User: What surface of the target does this nanobody cover? The target is a DUF4258 domain-containing protein from Entotheonella.

Target sequence: MERGMLDYDFIWDEEPGGNVDHIAEHDLTPEDVIYAFHHVERYTTSRSSGLPALIGETPEGDLMFVAYTEIDVTTVYVRTAYRI

Starting nanobody: QVQLQESGGGLVQAGGSLRLSCAAAGRTDSIAIMGWFRQAPGKEREFVGTMRLSTGSTYYADSVKGRFIISRDNAKNTVYLQMNSLKPEDTAVYYCAAIEGIAIGVRRLIYWGQGTQVTVSS

Structure prediction before any mutation:
Amino acid sequence: MERGMLDYDFIWDEEPGGNVDHIAEHDLTPEDVIYAFHHVERYTTSRSSGLPALIGETPEGDLMFVAYTEIDVTTVYVRTAYRI
Amino acid sequence: QVQLQESGGGLVQAGGSLRLSCAAAGRTDSIAIMGWFRQAPGKEREFVGTMRLSTGSTYYADSVKGRFIISRDNAKNTVYLQMNSLKPEDTAVYYCAAIEGIAIGVRRLIYWGQGTQVTVSS
Repeated sequence: MERGMLDYDFIWDEEPGGNVDHIAEHDLTPEDVIYAFHHVERYTTSRSSGLPALIGETPEGDLMFVAYTEIDVTTVYVRTAYRI
Repeated sequence: QVQLQESGGGLVQAGGSLRLSCAAAGRTDSIAIMGWFRQAPGKEREFVGTMRLSTGSTYYADSVKGRFIISRDNAKNTVYLQMNSLKPEDTAVYYCAAIEGIAIGVRRLIYWGQGTQVTVSS
């Protein structure tokens, strides 16, 4: 099985002000973001932060923008996410 | 439940070195990754580097590669950040982070220390 088909571990900070709260401001859950990582339309870069990013589908079929940090080769910390 | 305590921060001139320590206590047997993030005033917390504890493999942000080195002392549940060739841009509060190896559902949790200030003067 090739590592290029990445199945990332996702890191969630559930304390007040963490990334879970951050995406909840946009009515998204960690599960929504993980779904988008498995339904990627394209990879890109965040213009505001320079971080890696992607555009993927929500479970409802809308598009989502996700900016994230790779903290090792299989692990990501989600910085922000919102519907487009 | 994991408690993280950073130490070793301070004031240093540009070009200097500093070594940070992070001691982990509590339920440390489930921690898979330890590492460092930093936050400068008015900026978001940014990734610095990590070590996967099972392998010792390290991973660094591009801005610190070749200057910062993560190491550990397994007997003391302690991870270190050796910071060399420091620049004013490295000025920040440095946070130790610990990441659990066992997810609850699809979620893998991160724990933070309280932070230690590093100030690099020119």

Advisor: It covers the target's strand from Asp9 to Trp12, the strands between Thr69 and Arg79, their adjoining loops and a helical patch around Pro30. All structures and outcomes here are computed predictions, with nothing measured in an assay. Numbering is sequential along each chain, without an antibody scheme. Each round is compared with the reference, the best design so far.

User: The first round makes V106N and R107Y in CDR3. The binder's Val106 rests against target Glu31 and Ile34, while Arg107 lies on Trp12 and Pro30 and forms salt bridges with Glu14 and Glu31. How does this variant stack up?

Advisor: It is predicted to bind better and becomes the reference. Asn106 hydrogen-bonds to target Asp7 and the Tyr8 backbone, and pairs backbones with Phe10. Tyr107 still covers Trp12 and Pro30 and hydrogen-bonds to Glu14. Closer pairing along the strand may help, but neither mutation can be credited alone.

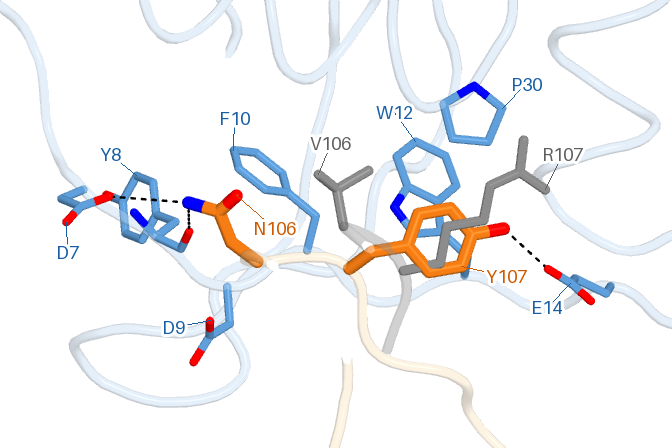
V106N and R107Y near target Asp7, Phe10, Trp12 and Glu14, with old side chains gray, new ones orange and target residues blue. Here and below, any dashes link polar atoms that lie close in one sampled model; the description keeps to bonds found in a majority of the models.

User: The binder's Leu109, in CDR3, leans on target Glu14. What would you expect L109M to do to binding?

Advisor: Probably weaken it, so the reference stays. Methionine also touches Glu14, and the contacts do not explain the loss.

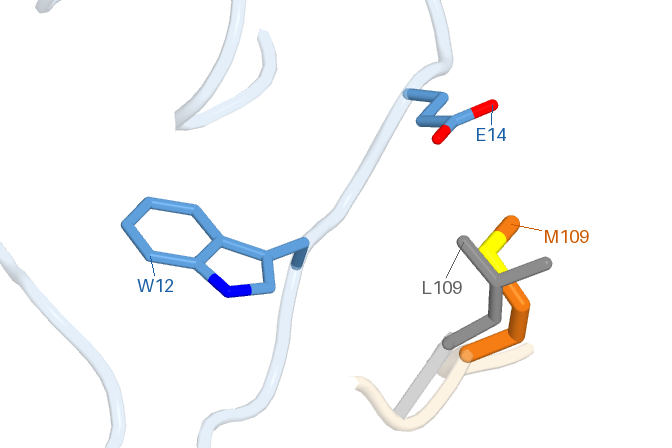
L109M beside target Trp12 and Glu14.

User: Does pairing L109M with I99L leave affinity intact? Besides Leu109 on target Glu14, this changes CDR3's Ile99, which sits against target Ile11.

Advisor: No, predicted affinity drops sharply. Leu99 still meets Ile11, but Met109 has no lasting contact, and the binder loses hydrogen bonds to Asp7, Tyr8 and Glu14. The drop exceeds that of L109M alone, suggesting that isoleucine's shape at 99 helps seat the loop.

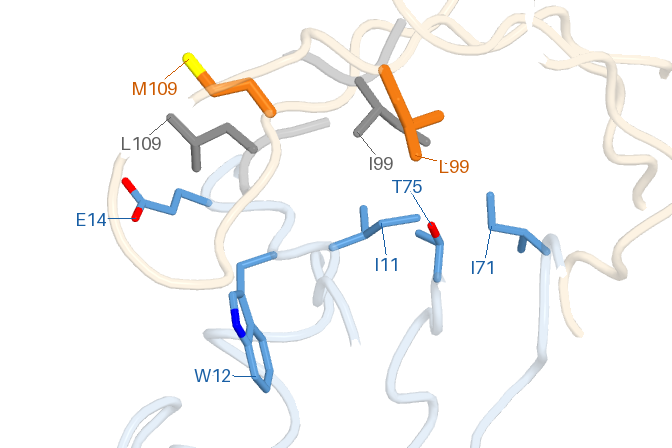
I99L and L109M with target Ile11, Trp12, Glu14, Ile71 and Thr75.

User: CDR3's Arg108 lies over target Asp9 and Ile11, forms a salt bridge with Asp9, and pairs backbones with Phe10 and Trp12. How does R108Y compare?

Advisor: Roughly level in predicted binding, so it is not kept. Tyrosine preserves the packing and backbone bonds, while the salt bridge and the bond from Asn106 to target Asp7 disappear. The positive charge seems dispensable.

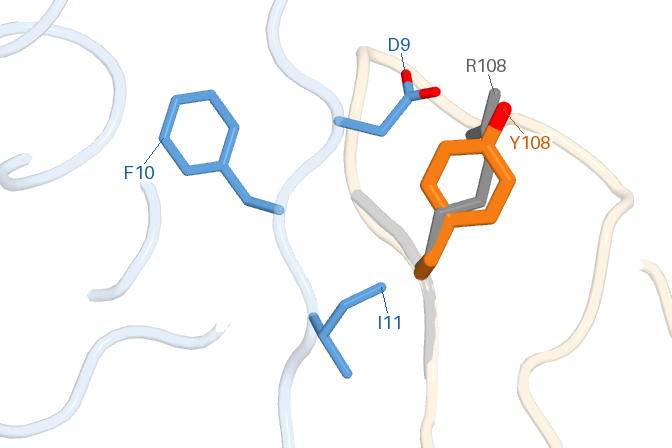
R108Y over target Asp9, Phe10 and Ile11.

User: What should Y107T with I110Y do? The binder's Tyr107 covers target Trp12 and Pro30 and bonds to Glu14. Ile110, also in CDR3, touches Ile11 and Asp13 and pairs backbones with Trp12.

Advisor: Probably weaken binding greatly. No reliable arrangement of the complex emerges, so new contacts cannot be read. Threonine may be too short or tyrosine too bulky, and either could be responsible.

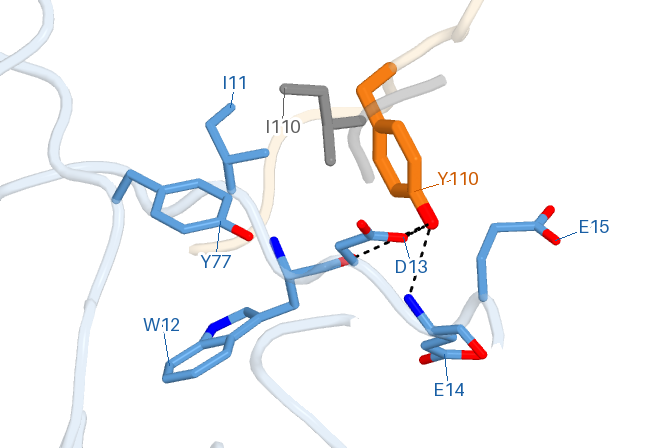
I110Y near target Ile11, Trp12, Asp13 and Tyr77.

User: Does Y107F preserve affinity? It removes the hydroxyl through which the binder's Tyr107 bonds to target Glu14.

Advisor: No, modelled affinity falls. The ring still covers Trp12 and Pro30, but the Glu14 bond is gone, as is the packing of binder Trp112 against target Asp13. The polar tip appears to matter.

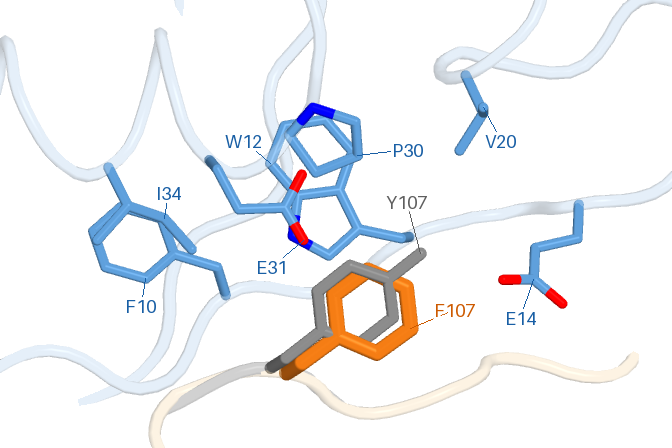
Y107F among target Trp12, Glu14 and Pro30.

User: The binder's Asn106 bonds to target Asp7 and the backbones of Tyr8 and Phe10, and rests against Phe10. Where does N106Q stand?

Advisor: About even with the reference in the prediction, and not adopted. Glutamine keeps the Tyr8 and Phe10 contacts, trades Asp7 for a hydrogen bond to His38, and reaches Ile34. Either amide seems to fit.

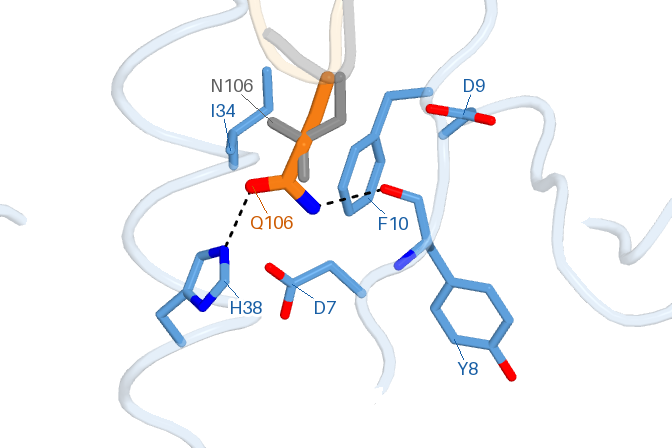
N106Q near target Asp7, Tyr8, Phe10, Ile34 and His38.

User: CDR2's Tyr59 lies along target Glu70, Ile71 and Asp72, and the binder's Ile99 meets target Ile11. What do you expect from Y59F with I99W?

Advisor: Much weaker predicted binding, with no dependable placement of the binder. Tryptophan may crowd Ile11, or the missing hydroxyl may matter beside the acidic residues. This pair cannot separate those explanations.

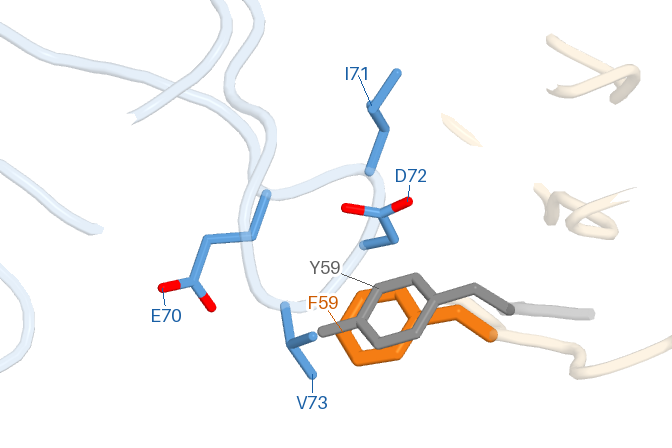
Y59F alongside target Glu70, Ile71, Asp72 and Val73.

User: CDR3's Gly105 only grazes target Asp9. Does affinity survive G105R?

Advisor: Yes, computed affinity is about unchanged, and the reference stands. Arginine merely brushes target Ile34, so it probably finds little to grip.

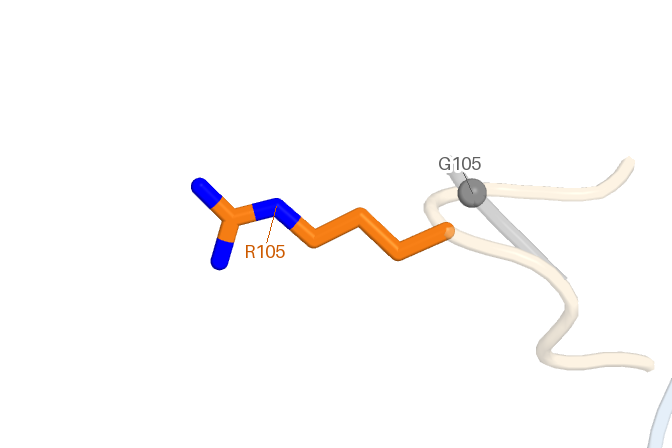
G105R, with no target residue close enough to be drawn.

User: How does Y107Q with R108Y measure up? The binder's Tyr107 contacts target Trp12, Pro30 and Glu14, while Arg108 runs along the strand from Asp9 to Trp12.

Advisor: Predicted binding is roughly level, so neither is kept. Gln107 hydrogen-bonds to target Trp12 and touches Ile34, and Tyr108 retains the backbone pairing, though Asn106 loses its Tyr8 bond and its packing against Phe10. Since R108Y alone is also neutral, a long polar side chain can apparently replace the ring at 107 here.

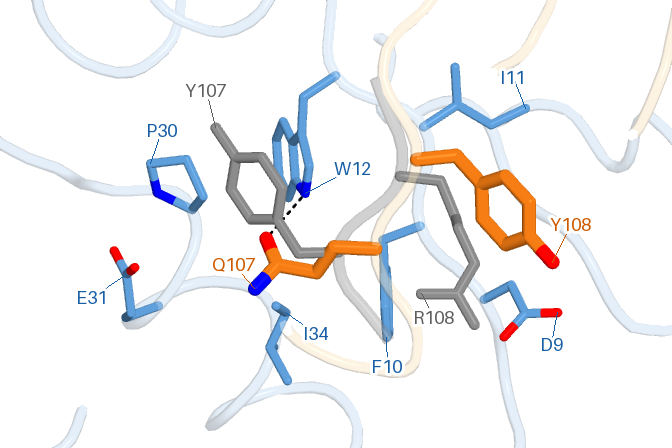
Y107Q and R108Y with target Asp9, Ile11, Trp12 and Ile34.

User: What would Y59L with I110V do? The binder's Tyr59 spans target Glu70 to Asp72, and Ile110 contacts Ile11, Trp12 and Asp13.

Advisor: Probably weaken binding severely, and the complex cannot be modelled with confidence. Both side chains shrink, which may cost packing, but neither can be blamed individually.

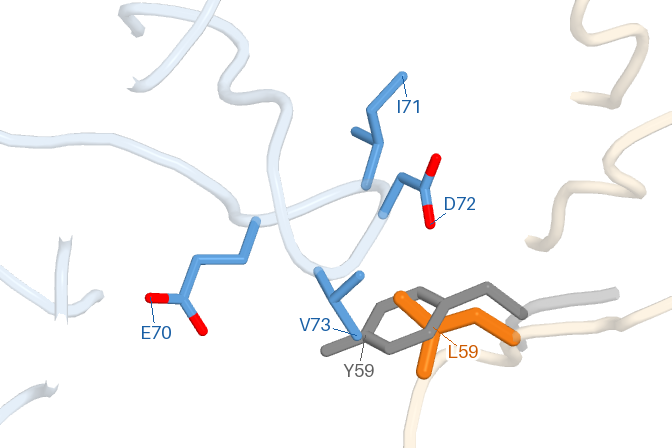
Y59L beside target Glu70, Ile71, Asp72 and Val73.

User: CDR1's Ile33 lightly brushes target Asp72 and Thr75, and the binder's Leu109 rests on Glu14. Does affinity hold with I33L and L109F?

Advisor: No, it is predicted to drop. Leu33 only skims Asp72, and Phe109 stays on Glu14. Some packing appears elsewhere, including binder Phe37 against target Tyr77, but CDR3 loses hydrogen bonds to Tyr8, Trp12 and Glu14. A shifted loop may be the cause, through either mutation.

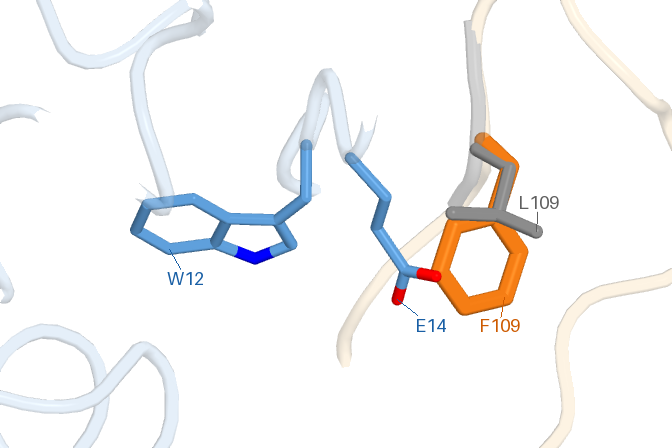
L109F next to target Trp12 and Glu14.

User: CDR2's Thr50 touches target Ile71 and hydrogen-bonds to its backbone. How does T50N fare when L109F also replaces the binder's leucine against target Glu14?

Advisor: Far behind the reference in predicted binding, without a trustworthy bound structure. Asparagine may fit Ile71 less well than the compact threonine, although L109F could contribute too.

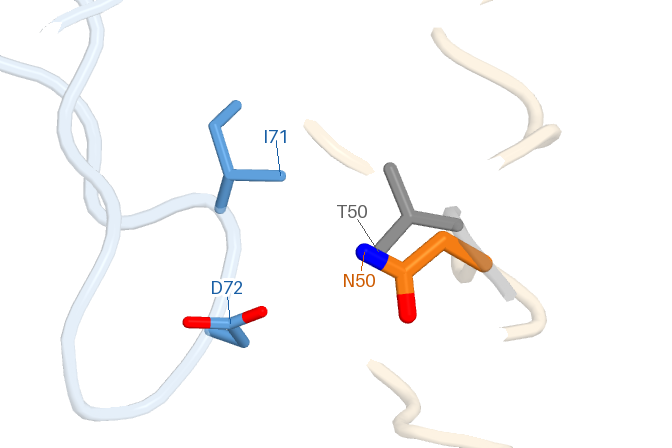
T50N by target Ile71 and Asp72.

User: What is the likely effect of Y59I with N106G? The binder's Tyr59 covers target Glu70 to Asp72, while Asn106 bonds to Asp7, Tyr8 and Phe10.

Advisor: A large predicted loss of binding, with the binder's position left uncertain. Isoleucine lacks the broad ring, and glycine removes the amide and may loosen CDR3. Either could account for it.

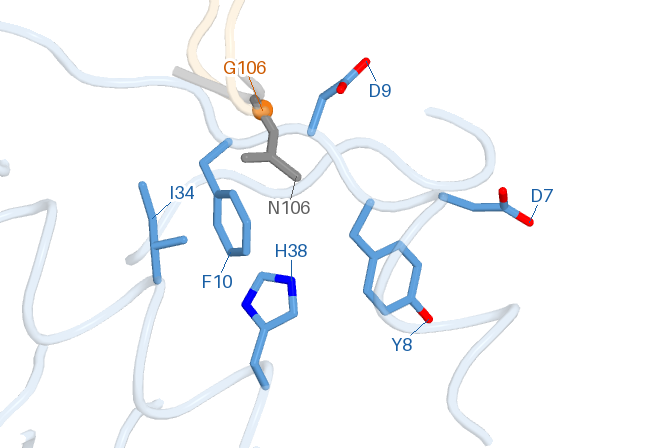
N106G near target Asp7, Tyr8, Asp9 and Phe10.

User: Does Y107I leave affinity intact, replacing the binder's tyrosine against target Trp12, Pro30 and Glu14?

Advisor: No, computed affinity declines. Isoleucine touches Trp12 and Ile34 but gives up Pro30 and Glu14. Binder Asn106 also loses its Asp7 bond, and Trp112 its packing against Asp13. As with phenylalanine, hydrophobic contact alone seems insufficient at 107.

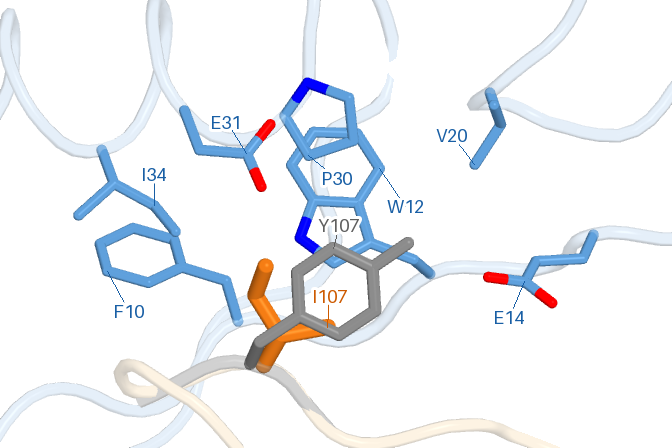
Y107I among target Trp12, Glu14, Pro30 and Ile34.

User: The binder's Ile31, in CDR1, has no persistent contact with the target. How does I31T compare?

Advisor: It comes out ahead in predicted binding and becomes the reference. Threonine makes no lasting contact either, and the bond from Asn106 to target Asp7 is lost, so the contacts do not account for the gain.

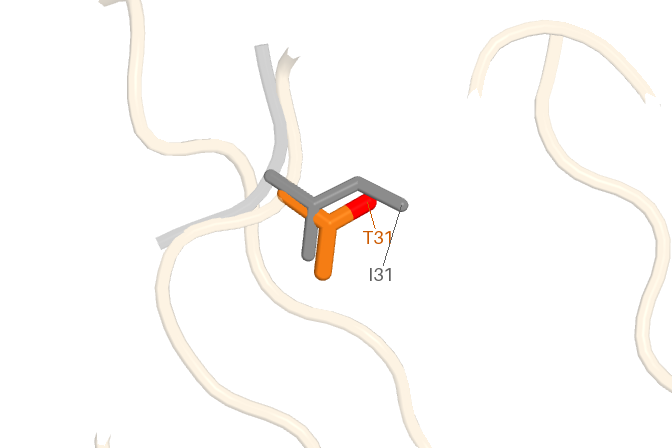
I31T, with no target residue near enough to be drawn.

User: In this reference, the binder's Ile33 touches target Thr75. Arg108 still lies over Asp9 and Ile11, with its salt bridge and backbone bonds. What would I33F with R108M do?

Advisor: Probably strengthen binding, and both mutations are carried forward. Phe33 spreads across target Ile71, Asp72 and Thr75, while binder Tyr59 loses touch with Val73. Met108 keeps the packing and backbone bonds without the salt bridge. The ring's wider coverage is a plausible reason, but neither mutation is tested alone.

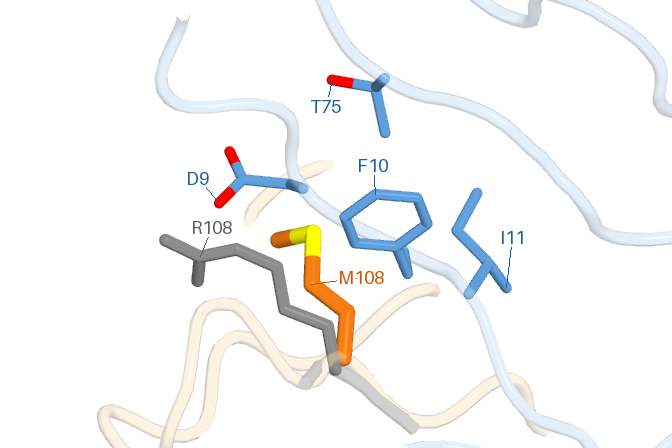
R108M with target Asp9, Phe10, Ile11 and Thr75.

User: Is affinity maintained with F33R and I110H? The binder's Phe33 covers target Ile71, Asp72 and Thr75, while Ile110 meets Ile11, Asp13 and Tyr77 and pairs backbones with Trp12.

Advisor: No, predicted affinity falls steeply, and no credible complex emerges. Both mutations put polar groups where hydrophobic side chains sit against the target, which may disrupt either patch.

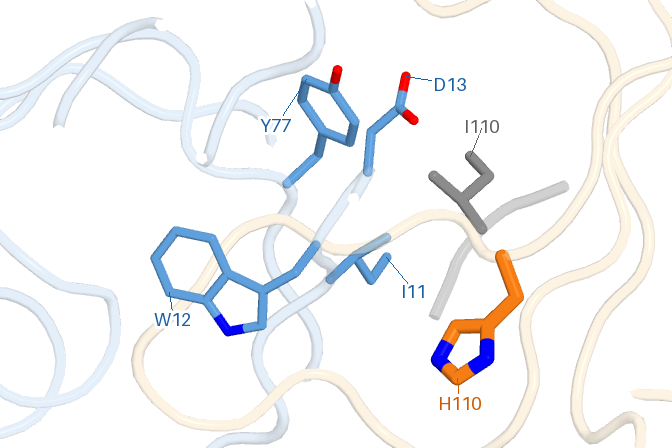
I110H, laid onto the earlier design's pose, near target Ile11, Trp12, Asp13 and Tyr77.

User: Which design is best overall?

Advisor: The one carrying I31T, I33F, V106N, R107Y and R108M. It is predicted to bind far better than the starting nanobody, with a confidently modelled interface.

Final sequence: QVQLQESGGGLVQAGGSLRLSCAAAGRTDSTAFMGWFRQAPGKEREFVGTMRLSTGSTYYADSVKGRFIISRDNAKNTVYLQMNSLKPEDTAVYYCAAIEGIAIGNYMLIYWGQGTQVTVSS

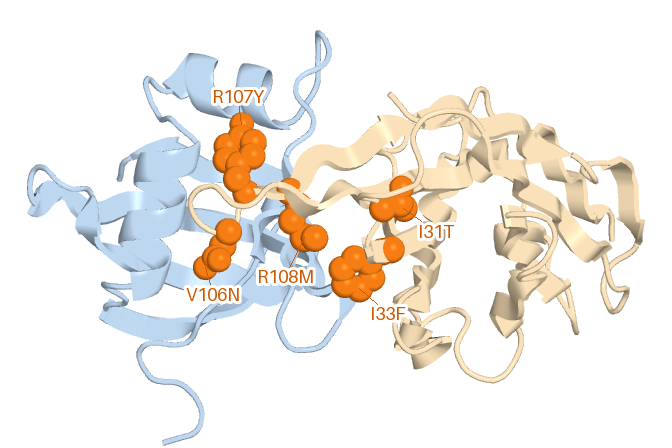
The whole final complex, with the target pale blue, the binder pale orange and side chains that differ from the start as orange spheres.

User: What does this target want from a binder?

Advisor: The predictions favor a CDR3 that pairs backbones with target Phe10 and Trp12 through binder positions 106, 108 and 110. An amide suits 106. Position 107 does best with a long side chain that covers Trp12 and can hydrogen-bond, as tyrosine and glutamine do. Position 108 needs no charge, with arginine, tyrosine and methionine all lying over Asp9 and Ile11. Isoleucines at 99 and 110 cover Ile11, and leucine remains the preferred residue at 109.

Around target Ile71, the favored binder residues are Phe33, Thr50 and Tyr59, with Arg52 forming a salt bridge to Asp72. Framework Phe47 adds packing, Glu44 and Arg45 engage target Arg79, and Trp112 bonds to Asp13, though these contacts and Arg52 go untested. Threonine is favored at binder position 31 for reasons the contacts leave open.

The predictions argue against purely hydrophobic residues at 107 and methionine at 109. They also counsel caution at 50, 59, 99 and 110, where every replacement comes with a large predicted loss, though always alongside another mutation.